The starting design is a nanobody, placed against a BppU N-terminal domain-containing protein from an Acidobacteriota bacterium. Residues are numbered sequentially along each chain, without an antibody numbering scheme.

Target: MPAGIYNFTCDQGATFERVIEITNYDDSIVDLSGKTGRMQVRKDIESASALIELTTENNRMTFDSNAGSITLLISAADTAALQFSGIYDLEVVSSDGTVDRVLQGIFDLDENVTT

Starting nanobody: EVQLQASGGGLVQAGGSLRLSCAASGRTDSIYAMAWFRQAPGKEREFVTAISLVDNIKSYTDSVKGRFTISRDNAKNTVYLEMNSLKPEDTAVYYCATLVDNIGNDVFKAGNYDYWGQGTQVTVSS

Here is the predicted structure of the unmutated complex.
Amino acid sequence: MPAGIYNFTCDQGATFERVIEITNYDDSIVDLSGKTGRMQVRKDIESASALIELTTENNRMTFDSNAGSITLLISAADTAALQFSGIYDLEVVSSDGTVDRVLQGIFDLDENVTT
Amino acid sequence: EVQLQASGGGLVQAGGSLRLSCAASGRTDSIYAMAWFRQAPGKEREFVTAISLVDNIKSYTDSVKGRFTISRDNAKNTVYLEMNSLKPEDTAVYYCATLVDNIGNDVFKAGNYDYWGQGTQVTVSS
């Protein structure tokens, strides 16, 4: 199953919060139990480091196994520190090491005009 | 070129359920996403939920997660909003909207939506 194309707009200096539910073709909820997630935003595909990383381990990504949803959260302080738009993908990692790339797209930073 | 007909609103007691429908007609072959927004008196229109018709990815505002479910029929021209455990704070005019053309546009942003329905009133009494 190819990764879904899903673009985000992040307002610099504001809290970024998104709740996304990924379902199977039959509309059943994807099982997130026992899995971890990571999402890296990079300026471009060749960049050596991420502009920001969201993981189930750093409080920027939460799985809700009962609802089958993924919540993305970036604090206002962290969005204020971002300087560039980027590209991203989001991966779900199973306990056996299987990696599923479930989302990809643009992470567009809407920069503050006033500093 | 896309017309949207929203229906299913009404008066319901807190804790109750409603099902909204949004039927799209016209040039529906390029619809990327369909969404529900709502507007309470004196407030700005806010995002409630969306479904990407290309990828079947569903999105929700945090306050309705677990209570509202968006779905579509197999024809991709009608979406439904199942609203459960309704609260007085859910009282609003509910608008459906379509995002056409620009695949991958941010579905959370009202300004990205090209066509809007007239809305249907949902009133939740305590």
């Amino acid at each position: 199953m190819p990764a879904g194309i899903y673009n985000f707009t992040c307002d610099q200096g504001a809290t970024f919060e998104r709740v996304i539910e990924i379902t199977n073709y039959d509309d059943s909820i994807v099982d997130l139990s026992g899995k971890t997630g990571r999402m890296q935003v990079r300026k471009d595909i060749e960049s050596a480091s991420a502009l920001i990383e969201l993981t189930t381990e750093n409080n920027r990504m939460t799985f809700d196994s009962n609802a089958g949803s993924i919540t993305l959260l970036i604090s206002a302080a962290d969005t204020a520190a971002l300087q560039f738009s980027g590209i991203y993908d989001l991966e779900v990692v199973s306990s056996d090491g299987t990696v599923d790339r479930v989302l990809q797209g643009i992470f567009d930073l809407d920069e503050n005009v006033t500093t | 070129e896309v017309q949207l007909q929203a229906s299913g609103g009404g008066l319901v007691q807190a804790g109750g359920s409603l099902r909204l429908s949004c039927a799209a007609s016209g040039r529906t072959d390029s619809i990327y996403a369909m969404a529900w927004f709502r507007q309470a008196p004196g407030k700005e229109r806010e995002f409630v939920t969306a479904i990407s018709l290309v990828d079947n990815i569903k999105s929700y505002t945090d306050s309705v997660k677990g209570r509202f479910t968006i779905s579509r029929d197999n024809a991709k021209n009608t979406v439904y909003l199942e609203m459960n455990s309704l609260k007085p704070e859910d009282t609003a005019v509910y608008y459906c909207a379509t995002l056409v053309d620009n695949i991958g546009n941010d579905v959370f942003k009202a300004g990205n939506y090209d066509y809007w329905g007239q809305g249907t009133q949902v009133t939740v009494s305590s």

Every structure and binding change described here is calculated by computer, and none has been measured.

The nanobody sits on the target through CDR2, the framework just after it, and CDR3. Its Lys58 and Tyr60 pair backbone to backbone with Glu21 and Val19 in a target strand. Nearby, Asp55 hydrogen-bonds to the backbone of target Ile5, and Asn56 to target Thr23 and Asp27. CDR3 runs along target Asn7 to Asp11, with Asp106 and Lys109 forming salt bridges to target Arg18 and Asp11, respectively. Between the two loops lies the target's Tyr6, contacted by the nanobody's Ile57, Ser59, Val107 and Phe108. Each mutant is built from, and compared with, the best design so far, called the working design.

## Mutant 1: N105A

Asn105, in CDR3, only grazes the target's Asn7. N105A trims it to a methyl group.

The mutant is predicted to bind better and becomes the working design. Ala105 makes equally little contact, and neighboring Asp106 loses its salt bridge to target Arg18, so the contacts do not explain the gain. Alanine may simply suit the shape of the loop.

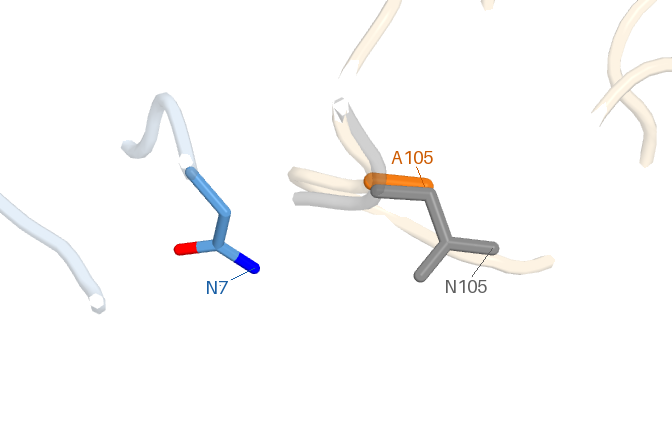
N105A near target Asn7, with the old side chain in gray, the new one in orange and target residues in blue. Each close-up shows one of several predicted models, with close polar atoms joined by dashes; a bond that most other predictions lack is treated as absent in the text.

## Mutant 2: D106G

Asp106, in CDR3, rests against target Phe8 and Thr9 and hydrogen-bonds to both the backbone and side chain of Thr9. D106G removes its side chain.

Predicted binding is greatly reduced, and no reliable complex emerges. Glycine cannot supply the carboxylate's hydrogen bonds, and it probably loosens the loop as well. Asp106 stays.

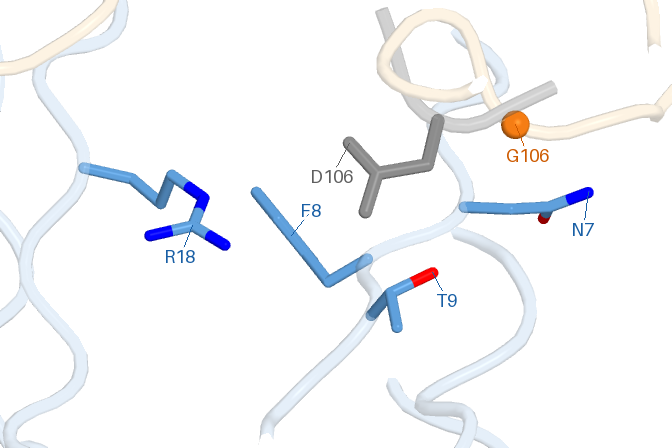
D106G with target Asn7, Phe8, Thr9 and Arg18.

## Mutant 3: S59R

Ser59, in CDR2, hydrogen-bonds to target Tyr6. S59R puts a long, positively charged side chain in its place.

The substitution is predicted to impair binding severely and is set aside. The mutant's placement on the target is uncertain. Since position 59 lies between two residues whose backbones pair with the target, there may be too little room for arginine.

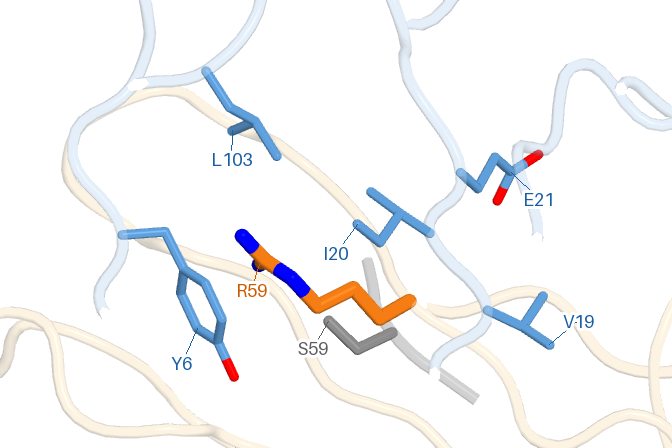
S59R with target Tyr6, Val19, Ile20, Glu21 and Leu103.

## Mutant 4: F108M

Phe108, in CDR3, lies against target Tyr6 and Arg18. F108M exchanges its ring for a flexible, nonpolar chain.

This mutant is predicted to bind far worse, with no dependable binding geometry. An aromatic face can interact favorably with both tyrosine and arginine, and methionine may offer too little in return for its loss. The working design is unchanged.

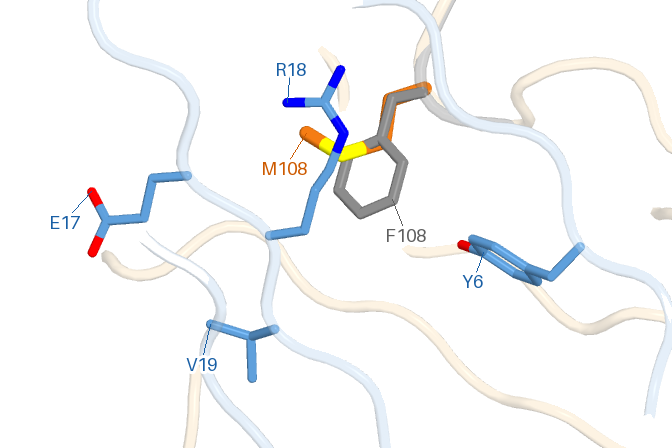
F108M with target Tyr6, Glu17, Arg18 and Val19.

## Mutant 5: F108L

F108L replaces the same ring, between target Tyr6 and Arg18, with a compact, branched hydrocarbon.

The change is expected to reduce affinity sharply and is not kept. Again the complex cannot be modelled with confidence. Taken with methionine, leucine suggests that hydrophobicity alone is insufficient beside the target's charged Arg18.

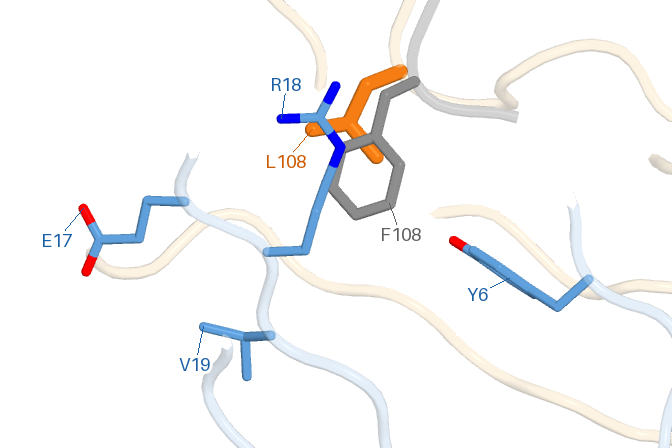
F108L with target Tyr6, Glu17, Arg18 and Val19.

## Mutant 6: K58T and K109R

Lys58, in CDR2, pairs with the backbone of target Glu21 and lies against that residue. Lys109, in CDR3, touches target Thr9 and forms a salt bridge with Asp11. K58T shortens and neutralizes the first, while K109R enlarges the second but keeps its charge.

Together they are predicted to diminish binding greatly, and both lysines stay. No convincing complex is found. Threonine removes a positive charge beside an acidic residue, and arginine may fit poorly near Asp11, but their effects cannot be separated.

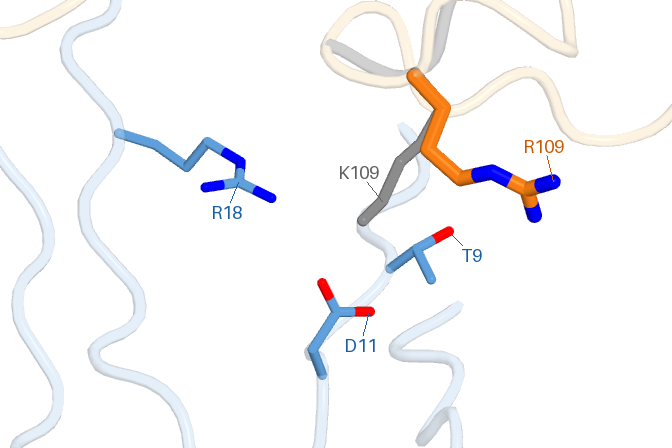
K109R, overlaid on the earlier design's pose, with target Thr9, Asp11 and Arg18.

## Mutant 7: N56K and G104S

Asn56, in CDR2, hydrogen-bonds to target Thr23 and Asp27. Gly104, in CDR3, uses its backbone to bond to both the backbone and side chain of target Asn7. The substitutions are N56K and G104S.

The pair is predicted to bind worse and is dropped. Lys56 forms a salt bridge with Asp27 in place of the two hydrogen bonds, and Ser104 keeps only the bond to the Asn7 side chain. An exposed salt bridge may not repay these losses, though either substitution could be responsible.

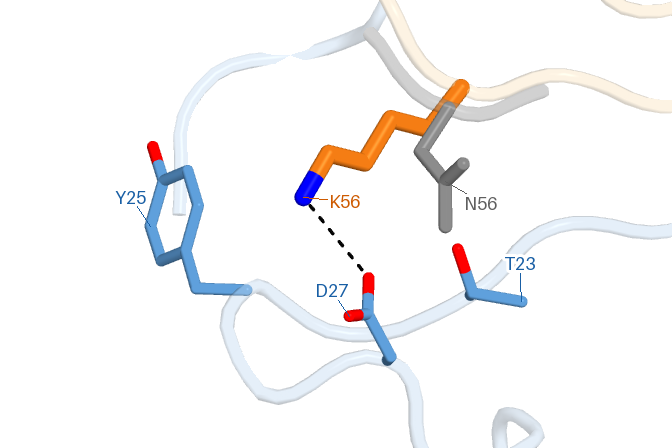
N56K with target Thr23, Tyr25 and Asp27.

## Mutant 8: K58V

K58V changes only the lysine that lies along target Glu21. Valine is short, uncharged and well suited to strands.

Predicted binding is much reduced, leaving the mutant without a well-defined position on the target, so Lys58 is retained. Valine could in principle make the same backbone bonds, which suggests that the side chain's length or positive charge matters here.

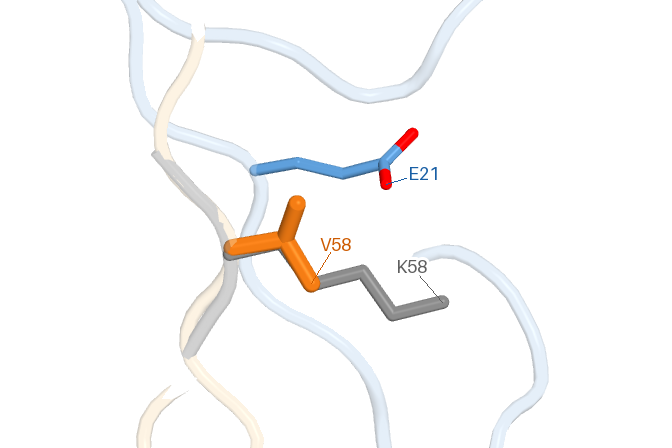
K58V beside target Glu21.

## Mutant 9: K58R and F108E

K58R keeps the positive charge beside target Glu21 but spreads it over a guanidinium group. F108E replaces the ring against target Tyr6 and Arg18 with an acidic side chain.

The combination is predicted to improve binding, and it becomes the working design. Arg58 keeps the contacts with Glu21, forms salt bridges to target Glu21 and Asp27, and hydrogen-bonds to Thr23. Glu108 gives up the packing on Tyr6 but remains against Arg18, now with a salt bridge. The nanobody's Asp106 also regains its bridge to Arg18, and Ile57 settles against target Gly4. Meanwhile, Asn56 loses both hydrogen bonds and Gly104 loses its bond to the Asn7 backbone.

Better charge matching probably outweighs those losses, although neither substitution can be credited alone. Evidently position 108 need not be aromatic, at least alongside Arg58: glutamate offers Arg18 a partner that methionine and leucine cannot.

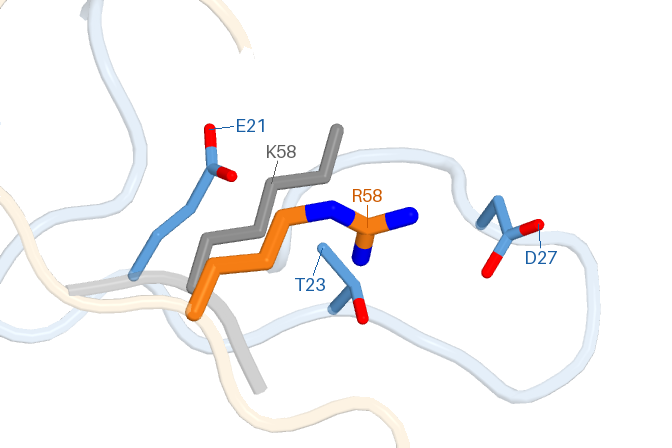
K58R with target Glu21, Thr23 and Asp27.

## Mutant 10: D106P

Asp106 now touches target Phe8 and Thr9, bonds to the Thr9 backbone and pairs with Arg18. D106P introduces a rigid, uncharged ring.

The substitution is expected to reduce affinity and is not carried forward. Pro106 loses the aspartate's contacts and leans on the target's Asp108 instead. Elsewhere, the nanobody's Phe47 meets target Arg18, Ser59 packs against Tyr6, and Val107 pairs with the Asn7 backbone. However, Arg58 loses its packing on Glu21 and its bridge to Asp27, and Lys109 loses its bridge to Asp11. Proline seems to shift the whole interface at the cost of several charge pairs.

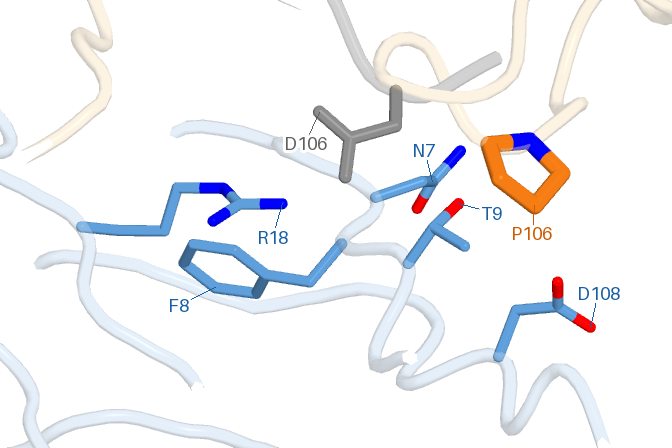
D106P with target Asn7, Phe8, Thr9, Arg18 and Asp108.

## Mutant 11: D106Q and K109N

Both Asp106 and Lys109 touch target Thr9, and they pair with Arg18 and Asp11, respectively. Lys109 also lies near the like charge of Arg18. D106Q and K109N turn both into neutral amides.

The mutant is predicted to bind far worse, yields no trustworthy complex and is discarded. Losing two salt bridges probably outweighs any relief of repulsion, though each substitution's share is unknown.

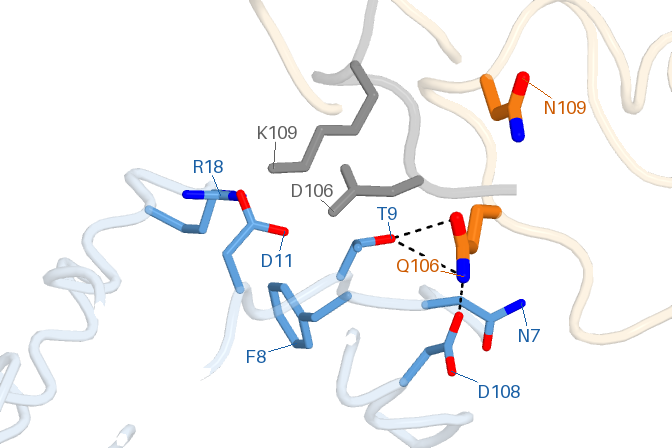
D106Q and K109N with target Asn7, Phe8, Thr9, Asp11, Arg18 and Asp108.

## Mutant 12: D106R

D106R reverses the charge of the aspartate that contacts target Phe8, Thr9 and Arg18.

This is predicted to impair binding heavily, and the binding mode is left unresolved. Arginine is bulkier, cannot accept the same hydrogen bonds and could repel Arg18. Every replacement so far is consistent with a preference for a short acid, and Asp106 remains.

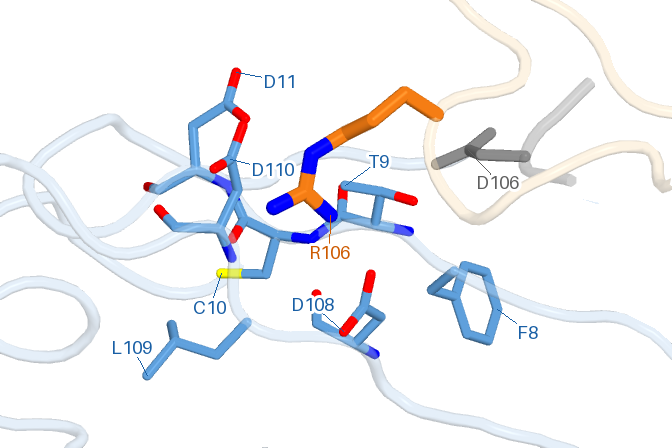
D106R, overlaid on the earlier design's pose, with target Phe8, Thr9, Cys10, Asp11, Asp108, Leu109 and Asp110.

## Mutant 13: R58F and G104H

Arg58 engages target Glu21, Thr23 and Asp27, while the Gly104 backbone bonds to target Asn7. R58F and G104H put aromatic rings at both positions.

Predicted binding is drastically reduced, and neither substitution is kept. With no reliable complex, the cause is unclear. Phenylalanine cannot form the salt bridges, in keeping with the other uncharged residues at position 58, but histidine might also crowd CDR3.

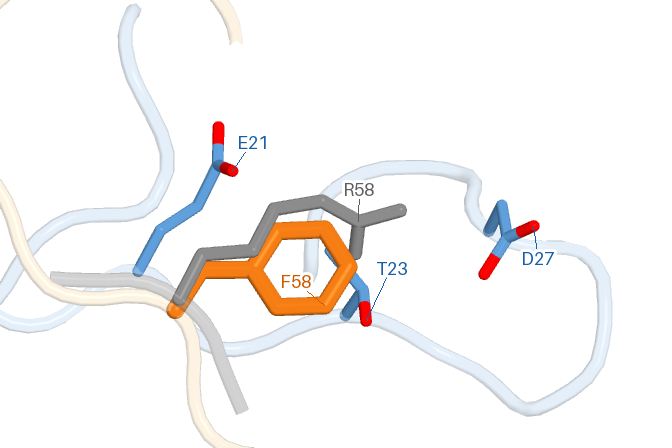
R58F, overlaid on the earlier design's pose, with target Glu21, Thr23 and Asp27.

## Mutant 14: I57D

Ile57, in CDR2, nestles against target Gly4, Tyr6 and Leu103. I57D brings a carboxylate to this largely nonpolar patch.

The substitution is predicted to diminish binding severely, and the mutant cannot be placed with any certainty. Aspartate would likely lose hydrophobic contact and shed water without finding a countercharge. Ile57 stays.

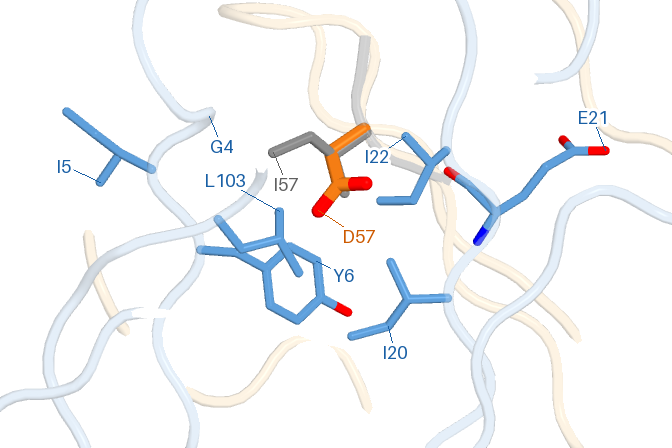
I57D, overlaid on the earlier design's pose, with target Gly4, Ile5, Tyr6, Ile20, Glu21, Ile22 and Leu103.

## Mutant 15: S52V and G104T

Ser52, in CDR2, makes no consistent contact with the target, and Gly104 bonds to target Asn7 through its backbone. S52V and G104T introduce two small, branched side chains.

The pair is predicted to boost binding greatly and is adopted. Val52 packs against target Tyr6, and Thr104 against target Ile106. The backbone of the nanobody's Ile103 takes over the bond to Asn7, while Ser59 gains packing on Tyr6 and Glu108 a hydrogen bond to it. Both new side chains appear to fill unused space, though their separate contributions are unknown. Threonine may reach Ile106 better than serine while being easier to accommodate than histidine, but each was tested with a different partner.

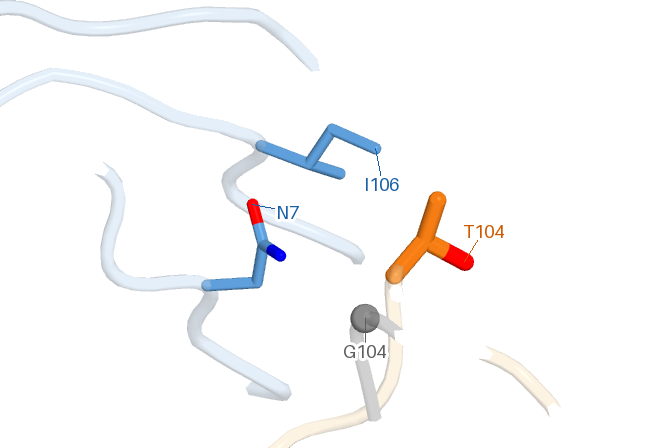
G104T with target Asn7 and Ile106.

## The resulting design

Mutant 15 is the best design overall, carrying S52V, K58R, G104T, N105A and F108E. Its interface is modelled with confidence, and it is predicted to bind far better than the starting nanobody.

Final nanobody: EVQLQASGGGLVQAGGSLRLSCAASGRTDSIYAMAWFRQAPGKEREFVTAIVLVDNIRSYTDSVKGRFTISRDNAKNTVYLEMNSLKPEDTAVYYCATLVDNITADVEKAGNYDYWGQGTQVTVSS

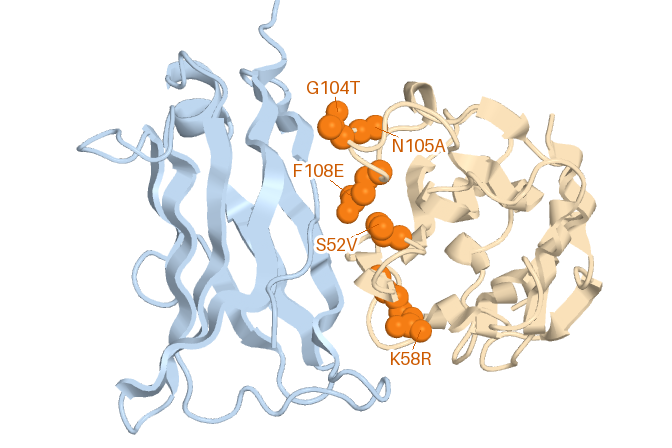
The whole final complex, with the target in pale blue, the nanobody in pale orange and the side chains that differ from the start as orange spheres.

## What the target favors

The predictions favor a binder that surrounds target Tyr6, with nonpolar residues at nanobody positions 52, 57 and 107 and hydrogen bonds from Ser59 and Glu108. Backbone pairing from positions 58 and 60 to target Glu21 and Val19 holds one flank. In CDR3, threonine at 104 reaches target Ile106, and alanine is preferred to asparagine at 105.

Around this core, the favored charges complement the target's: arginine at 58 for Glu21 and Asp27, aspartate at 106 for the Thr9 backbone and Arg18, glutamate at 108 for Arg18, and lysine at 109 for Asp11. Support for Val52, Arg58, Thr104, Glu108 and Lys109 comes from paired substitutions, so their individual worth is less certain. The predictions argue against an acid at 57, an uncharged residue at 58, a bulky charged one at 59, an aliphatic stand-in for the ring at 108, and each tested replacement of Asp106.